# An antibody Fv against a TOBE domain protein

Our target is a TOBE domain protein from Chlorobiaceae: MNRLSAVISSIDQYESLFMLELDASGITLEMLLFDLQPFFRTGSSVQVLFKETEVALAKGLAEETSFSNIFPAIITAIKKGRILAEISLQSKAGSMGSIITMKAAMRLGLQIHDEVTVLVKASQLSLEALP

Our starting antibody Fv: VH: QVQLVQSGAEVKKPGSSVKVSCKASGYTPDILSFEWVRQAPGQGLEWMGIIRIITRTTDYNQRFKGRVTITADESTSTAYMELSSLRSEDTAVYYCARGGFGGYREPALWGQGTLVTVSS VL: DIVMTQTPLSLSVTPGQPASISCRSSQSVQVNPRHNRLHWYLQKPGQSPQLLIYEASNRASGVPDRFSGSGSGTDFTLKISRVEAEDVGVYYCMQSLEYPKTFGQGTKLEIK

Predicted starting complex, target first:
Amino acid sequence: MNRLSAVISSIDQYESLFMLELDASGITLEMLLFDLQPFFRTGSSVQVLFKETEVALAKGLAEETSFSNIFPAIITAIKKGRILAEISLQSKAGSMGSIITMKAAMRLGLQIHDEVTVLVKASQLSLEALP
Amino acid sequence: QVQLVQSGAEVKKPGSSVKVSCKASGYTPDILSFEWVRQAPGQGLEWMGIIRIITRTTDYNQRFKGRVTITADESTSTAYMELSSLRSEDTAVYYCARGGFGGYREPALWGQGTLVTVSS
Amino acid sequence: DIVMTQTPLSLSVTPGQPASISCRSSQSVQVNPRHNRLHWYLQKPGQSPQLLIYEASNRASGVPDRFSGSGSGTDFTLKISRVEAEDVGVYYCMQSLEYPKTFGQGTKLEIK
């Protein structure tokens, strides 16, 4: 489970849908929720949660996609399995992991220190209050 | 439109140091690293080193034996290369560079170059 | 250090004719069968280097299609199908598999 510290910068609600923008150390994150606890407000400090298996990686331009969360990162470690590759990443927003297939890792030619683009859907992020 | 703008030419004496700056101008939210390459007069290109801003890590060409120090200031989008204990063979044009926008790893955007002349 | 060797070091070409430049590395620069960390640069007179080809065969943005790259492992080639006057300059191959990154000696292309 990835965790990034962020501050809620805006909340837009329509019926049961909540669209949030968050600031994570200068990276703007977008989050779509179907339930938002009332204590979360603009200005709240929060943890943004998302699964490593939901982190997509690209090399090169990733501008024409449906991913709402697009930001650069550097690969700091690669753990290669038979079927899966565990990719450790560092971004301005913090450390995170991505789990992709070994076929995808080979197709991308990933190495430690590579710059990559992180892609995460708005619906794949969730909130946790800071302790 | 992004440009890398380097500090002006310098004339130095042997044994001194030089610090060349490289500022990214324009909108550059995706700058993750800066590299330095030099070119002696009439000669080829020589890679000096890299700084990765996000991880705050560097790698240097060991040919310089610790005489090179590369730093960066993320708040100003500026990288610096300092070469100490200058020798006459350090006379060269010094380039900063970075990977292209959208994730090119190899230097695609280059500064205009800074001539450093070392003479007694 | 990986040594990059270019041939020829100088090339004089009549406009409209093809040109070919070879680059050989002292060890493989291949990450896997699909990826070679070998790149080509052009430095025009009085200018900074510009990226032409990355990962052996991919043209950088804005590079004319008369430029093509090929090869794998240790042997690589840059081809210009029809040389034009603006192609004058020094061509460098560069490897980025291992640090330090290293360039070939350069190939100076001139117009006859």

The site spans the strand residues Pro72 to Ile74, Gln90 and His113 to Glu115, a helix and loop running from Met106 to Ile112, and a loop at Lys59 to Leu61. Target residues carry no prefix, while H: and L: mark the binder's heavy and light chains, each numbered sequentially. Every structure and outcome here comes from a prediction model, so real binding may differ.

## CDR-H3 and CDR-L1

We begin with isoleucine in place of H:Phe101, a CDR-H3 residue with no consistent target contact. Predicted binding is unchanged, and the start remains our baseline. Isoleucine finds no partner either, and new contacts elsewhere, with Lys92 and Lys59, bring no evident benefit.

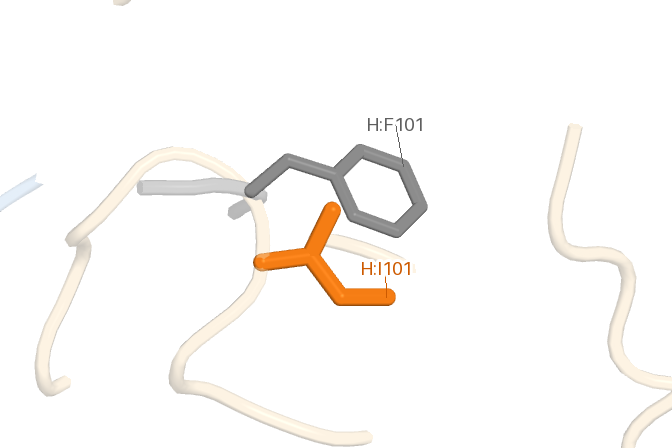
Isoleucine in place of H:Phe101, old side chain gray and new orange; target residues, blue in close-ups, are too distant to appear. Throughout, dashed lines are the polar contacts of just the one model drawn; the text follows the consensus of the predictions, so the two can differ.

Next comes leucine in place of L:Asn32, which rests against Met106 and hydrogen-bonds to its backbone. This is expected to hurt badly. The model can no longer place the binder reliably, perhaps because leucine, though similar in size, cannot supply that bond.

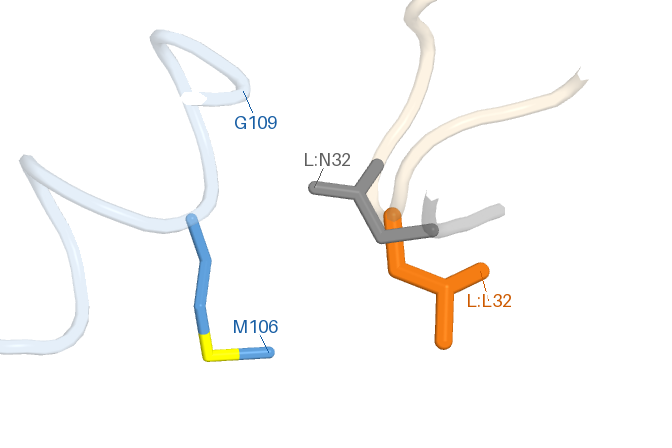
Leucine in place of L:Asn32, with Met106 and Gly109.

## CDR-H2, CDR-H1 and CDR-L1

Now consider asparagine in place of H:Arg52, which lies against His113 from CDR-H2. The prediction holds level, so the baseline stays. Asparagine touches Ile74 instead, suggesting that positive charge is dispensable here.

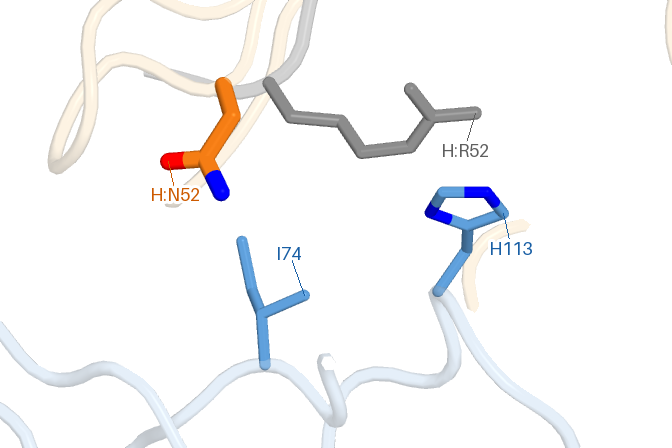
Asparagine in place of H:Arg52, with Ile74 and His113.

What about glycine in place of H:Arg52, the same neighbor of His113? It is predicted to weaken binding sharply, with no dependable docking. The position probably needs a side chain to fill the space, and glycine may also loosen the loop.

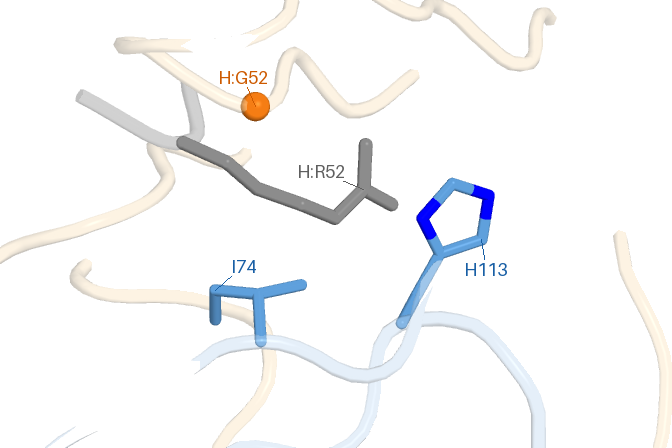
Glycine in place of H:Arg52, with Ile74 and His113.

The fifth trial pairs arginine in place of H:Ser33 with tryptophan in place of L:Arg34. H:Ser33 hydrogen-bonds to Glu115, and L:Arg34 leans on Arg107 despite their like charges. Together the substitutions are expected to hurt severely, and the bound arrangement becomes uncertain. Either larger side chain might crowd the interface, but we cannot separate them.

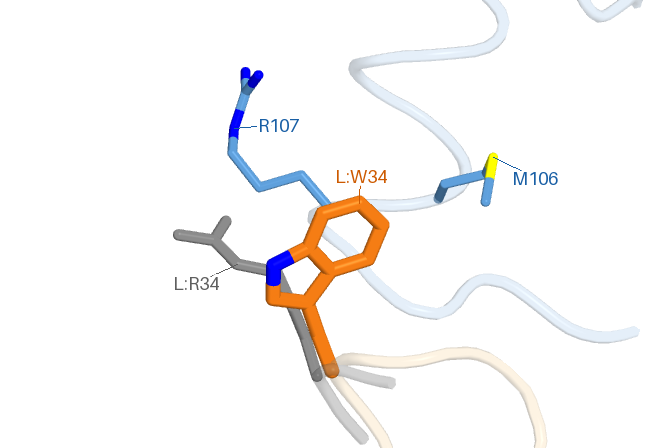
Tryptophan in place of L:Arg34, with Met106 and Arg107.

Another pair puts glycine in place of H:Arg52, beside His113, and glutamate in place of H:Ile54, which covers Gln90, Ser91 and Lys92. Predicted binding falls steeply, and no convincing complex emerges. Glycine alone does as much, so we learn little about the glutamate.

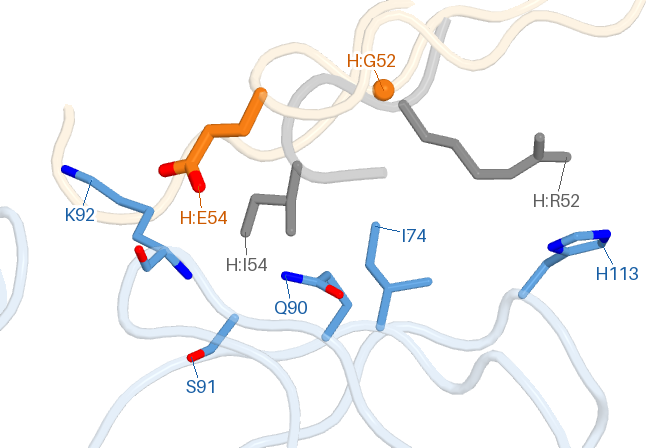
Glycine in place of H:Arg52 and glutamate in place of H:Ile54, overlaid on the baseline pose with Ile74, Gln90, Ser91, Lys92 and His113.

## The heavy chain at Gly60, His113 and Glu115

In CDR-H3 we have phenylalanine in place of H:Gly102, whose backbone hydrogen-bonds to that of Gly60. The expected effect is neutral, and glycine stays. The ring meets Leu61 while the backbone bond disappears, plausibly an even trade.

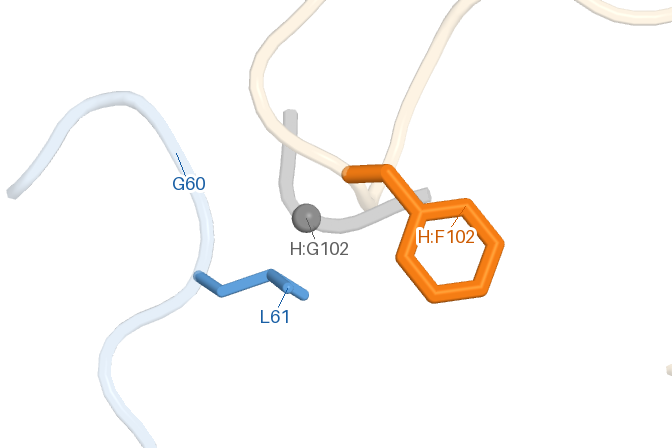
Phenylalanine in place of H:Gly102, with Gly60 and Leu61.

Back at the His113 contact, the next trial puts tryptophan in place of H:Arg52. This is predicted to strengthen binding and becomes the baseline. Tryptophan reaches both Ile74 and His113. Its broad, largely nonpolar ring likely covers this patch more fully than arginine or asparagine, whereas glycine leaves it bare. The gain comes despite losing the salt bridge from L:Glu55 to Lys59, and the charges of L:Arg34 and Arg107 also move apart.

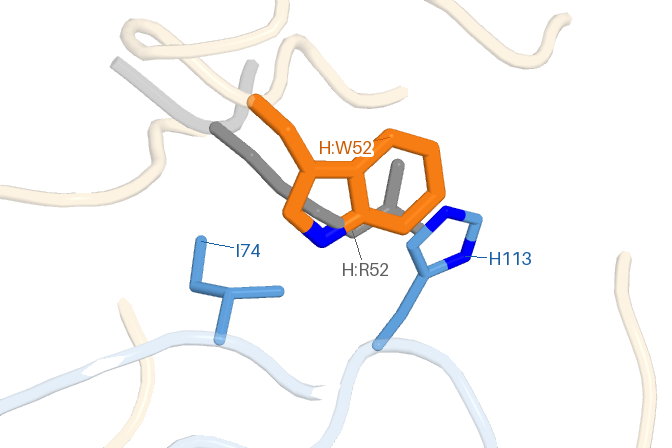
Tryptophan in place of H:Arg52, with Ile74 and His113.

Now take arginine in place of H:Trp52, over Ile74 and His113, plus serine in place of H:Thr57, which grazes His113. The pair is expected to hurt greatly. Arginine still touches both partners, while serine has no lasting contact. Losing the ring probably matters, but the drop exceeds the earlier gain, so serine may contribute.

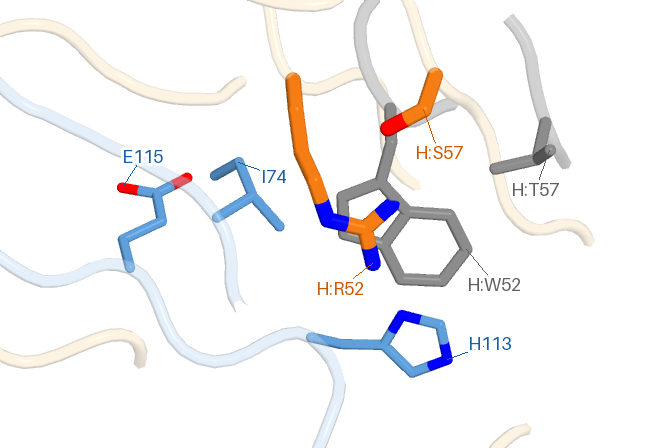
Arginine in place of H:Trp52 and serine in place of H:Thr57, with Ile74, His113 and Glu115.

At the base of CDR-H3 comes isoleucine in place of H:Arg98, the salt-bridge partner of Glu115. This is predicted to weaken binding drastically, leaving the binder's placement unresolved. The acidic Glu115 likely needs a countercharge, which isoleucine cannot offer.

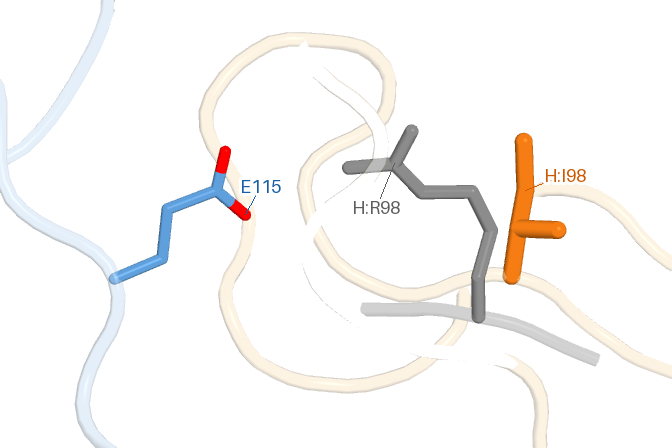
Isoleucine in place of H:Arg98, overlaid on the baseline pose with Glu115.

Then we have proline in place of H:Gly102, the backbone partner of Gly60. Modelled binding stays about the same, as does our baseline. Proline holds no steady contact, so this particular backbone bond again appears expendable.

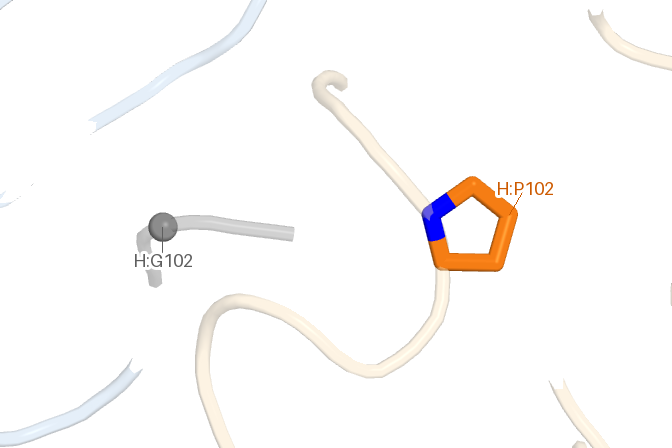
Proline in place of H:Gly102, with the old binder overlaid on the new pose and no target residue near enough to draw.

## CDR-H1 and CDR-H2 along the strands

Moving to CDR-H1, consider isoleucine in place of H:Leu32, which nestles against Pro72, Ala73, Ile74 and Glu115. It is expected neither to help nor to hurt, and leucine stays. Isoleucine keeps those neighbors except Ala73, suggesting that either hydrophobic shape fits.

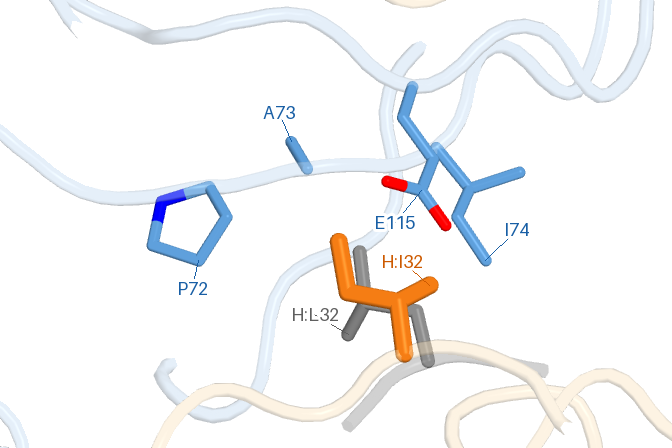
Isoleucine in place of H:Leu32, with Pro72, Ala73, Ile74 and Glu115.

Next is glutamine in place of H:Thr57, which only brushes His113. The prediction hardly moves, so threonine remains. Glutamine does hydrogen-bond to His113, but that may merely repay the cost of shedding water and ordering a flexible side chain.

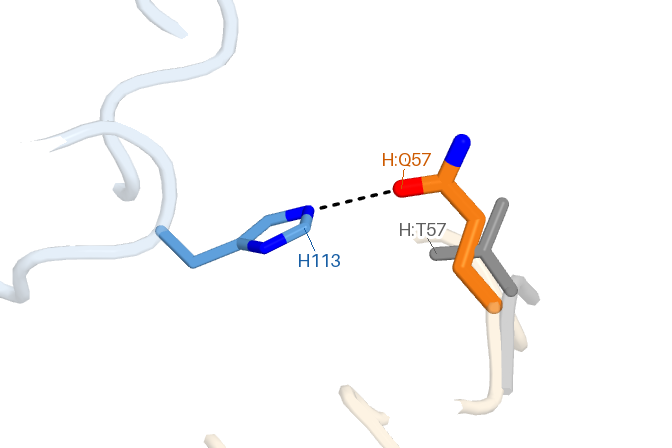
Glutamine in place of H:Thr57, with His113.

How about tryptophan in place of H:Pro29, whose backbone hydrogen-bonds to Lys92? This is expected to help and joins the baseline. The ring settles against Phe71 and Pro72, and that nonpolar packing seems to outweigh the lost bond.

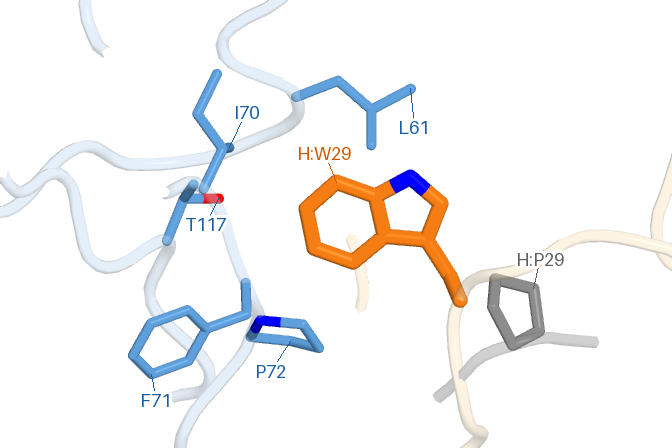
Tryptophan in place of H:Pro29, with Leu61, Ile70, Phe71, Pro72 and Thr117.

The following trial combines glutamate in place of H:Asp30, which skims Pro72 and Lys92, with leucine in place of H:Thr55, which touches Gln90. The pair is predicted to strengthen binding, and both are carried forward. Glutamate lies against Lys92, while leucine keeps Gln90 and adds Thr76. Longer reach may serve both, though neither can be credited alone.

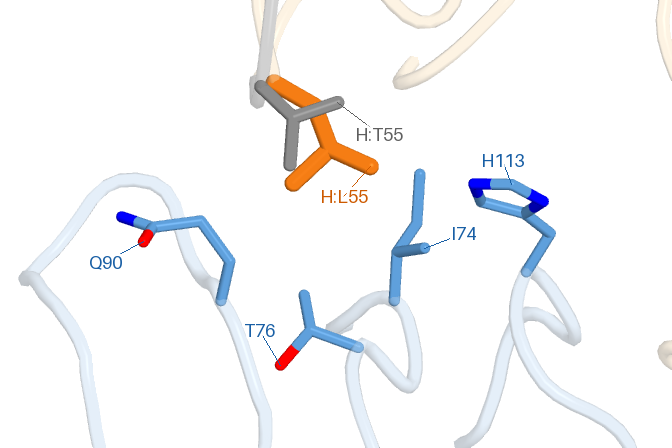
Leucine in place of H:Thr55, with Ile74, Thr76, Gln90 and His113.

## The light chain around Gln111 and His113

In CDR-L3 we have leucine in place of L:Tyr99, which makes only glancing contact with His113. This is expected to hurt. Leucine has no stable contact, and H:Arg105 shifts onto Asp114, giving up its packing against Gln111 and its bond to the Ile112 backbone. The tyrosine may therefore work indirectly, by positioning CDR-H3.

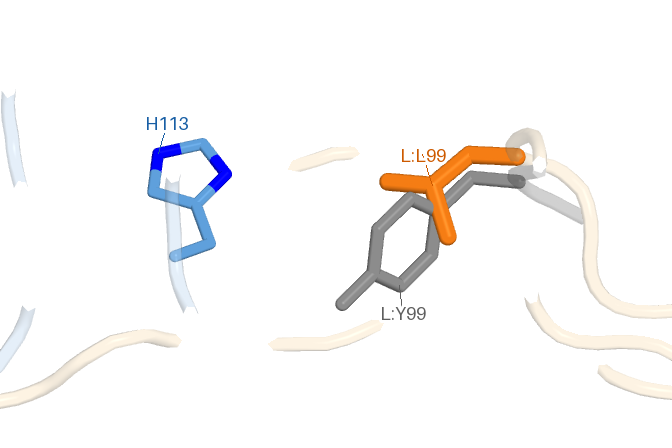
Leucine in place of L:Tyr99, with His113.

Now take glutamine in place of L:Arg37. This arginine sits near the positive Lys59, hydrogen-bonds to Gln111 and the Gly109 backbone, and forms a salt bridge with Asp114. The substitution is predicted to weaken binding. Glutamine scarcely reaches Gln111, and a new contact between H:Leu55 and Ile74 does not compensate. Arginine's polar network appears well worth any repulsion from Lys59.

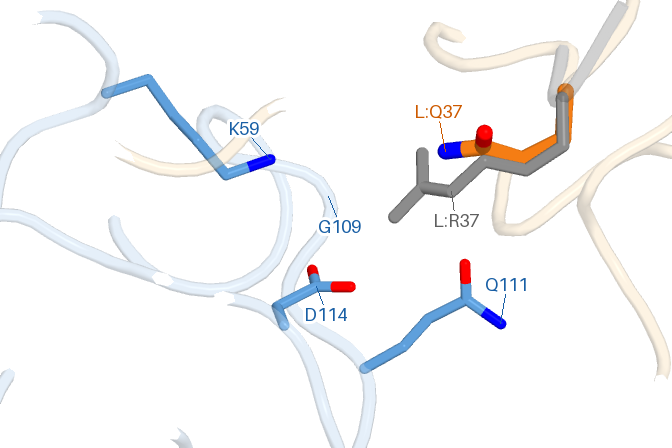
Glutamine in place of L:Arg37, with Lys59, Gly109, Gln111 and Asp114.

## The whole interface

The best design carries H:Trp29, H:Glu30, H:Trp52 and H:Leu55. It is predicted to bind far better than the start, with a confidently modelled interface.

Its sequence: VH: QVQLVQSGAEVKKPGSSVKVSCKASGYTWEILSFEWVRQAPGQGLEWMGIIWIILRTTDYNQRFKGRVTITADESTSTAYMELSSLRSEDTAVYYCARGGFGGYREPALWGQGTLVTVSS VL: DIVMTQTPLSLSVTPGQPASISCRSSQSVQVNPRHNRLHWYLQKPGQSPQLLIYEASNRASGVPDRFSGSGSGTDFTLKISRVEAEDVGVYYCMQSLEYPKTFGQGTKLEIK

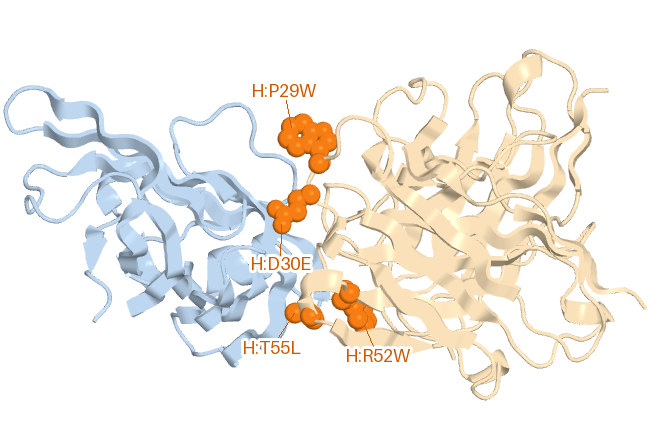
The final complex, with the target pale blue, the binder pale orange and side chains that differ from the start as orange spheres.

So what does this target want? Along its strands, the predictions favor generous nonpolar packing: tryptophan at H:52 over Ile74 and His113, and leucine or isoleucine at H:32, with H:Ile54 retained alongside. They also favor tryptophan at H:29, although its packing against Phe71 and Pro72 is less certain, being absent from the final model's main contacts. H:Glu30 and H:Leu55 are favored as a pair.

Around that packing, the predictions favor specific polar partners: H:Arg98 for Glu115, L:Arg37 for Gln111 and Asp114, and L:Asn32 for the Met106 backbone, with L:Tyr99 apparently supporting H:Arg105. H:101 and H:102 tolerate the substitutions tried. The changes to avoid, by these predictions, are stripping the side chain from H:52, trading L:Tyr99 for leucine, enlarging H:Ser33 and L:Arg34 together, and giving the polar anchors side chains that cannot keep their bonds.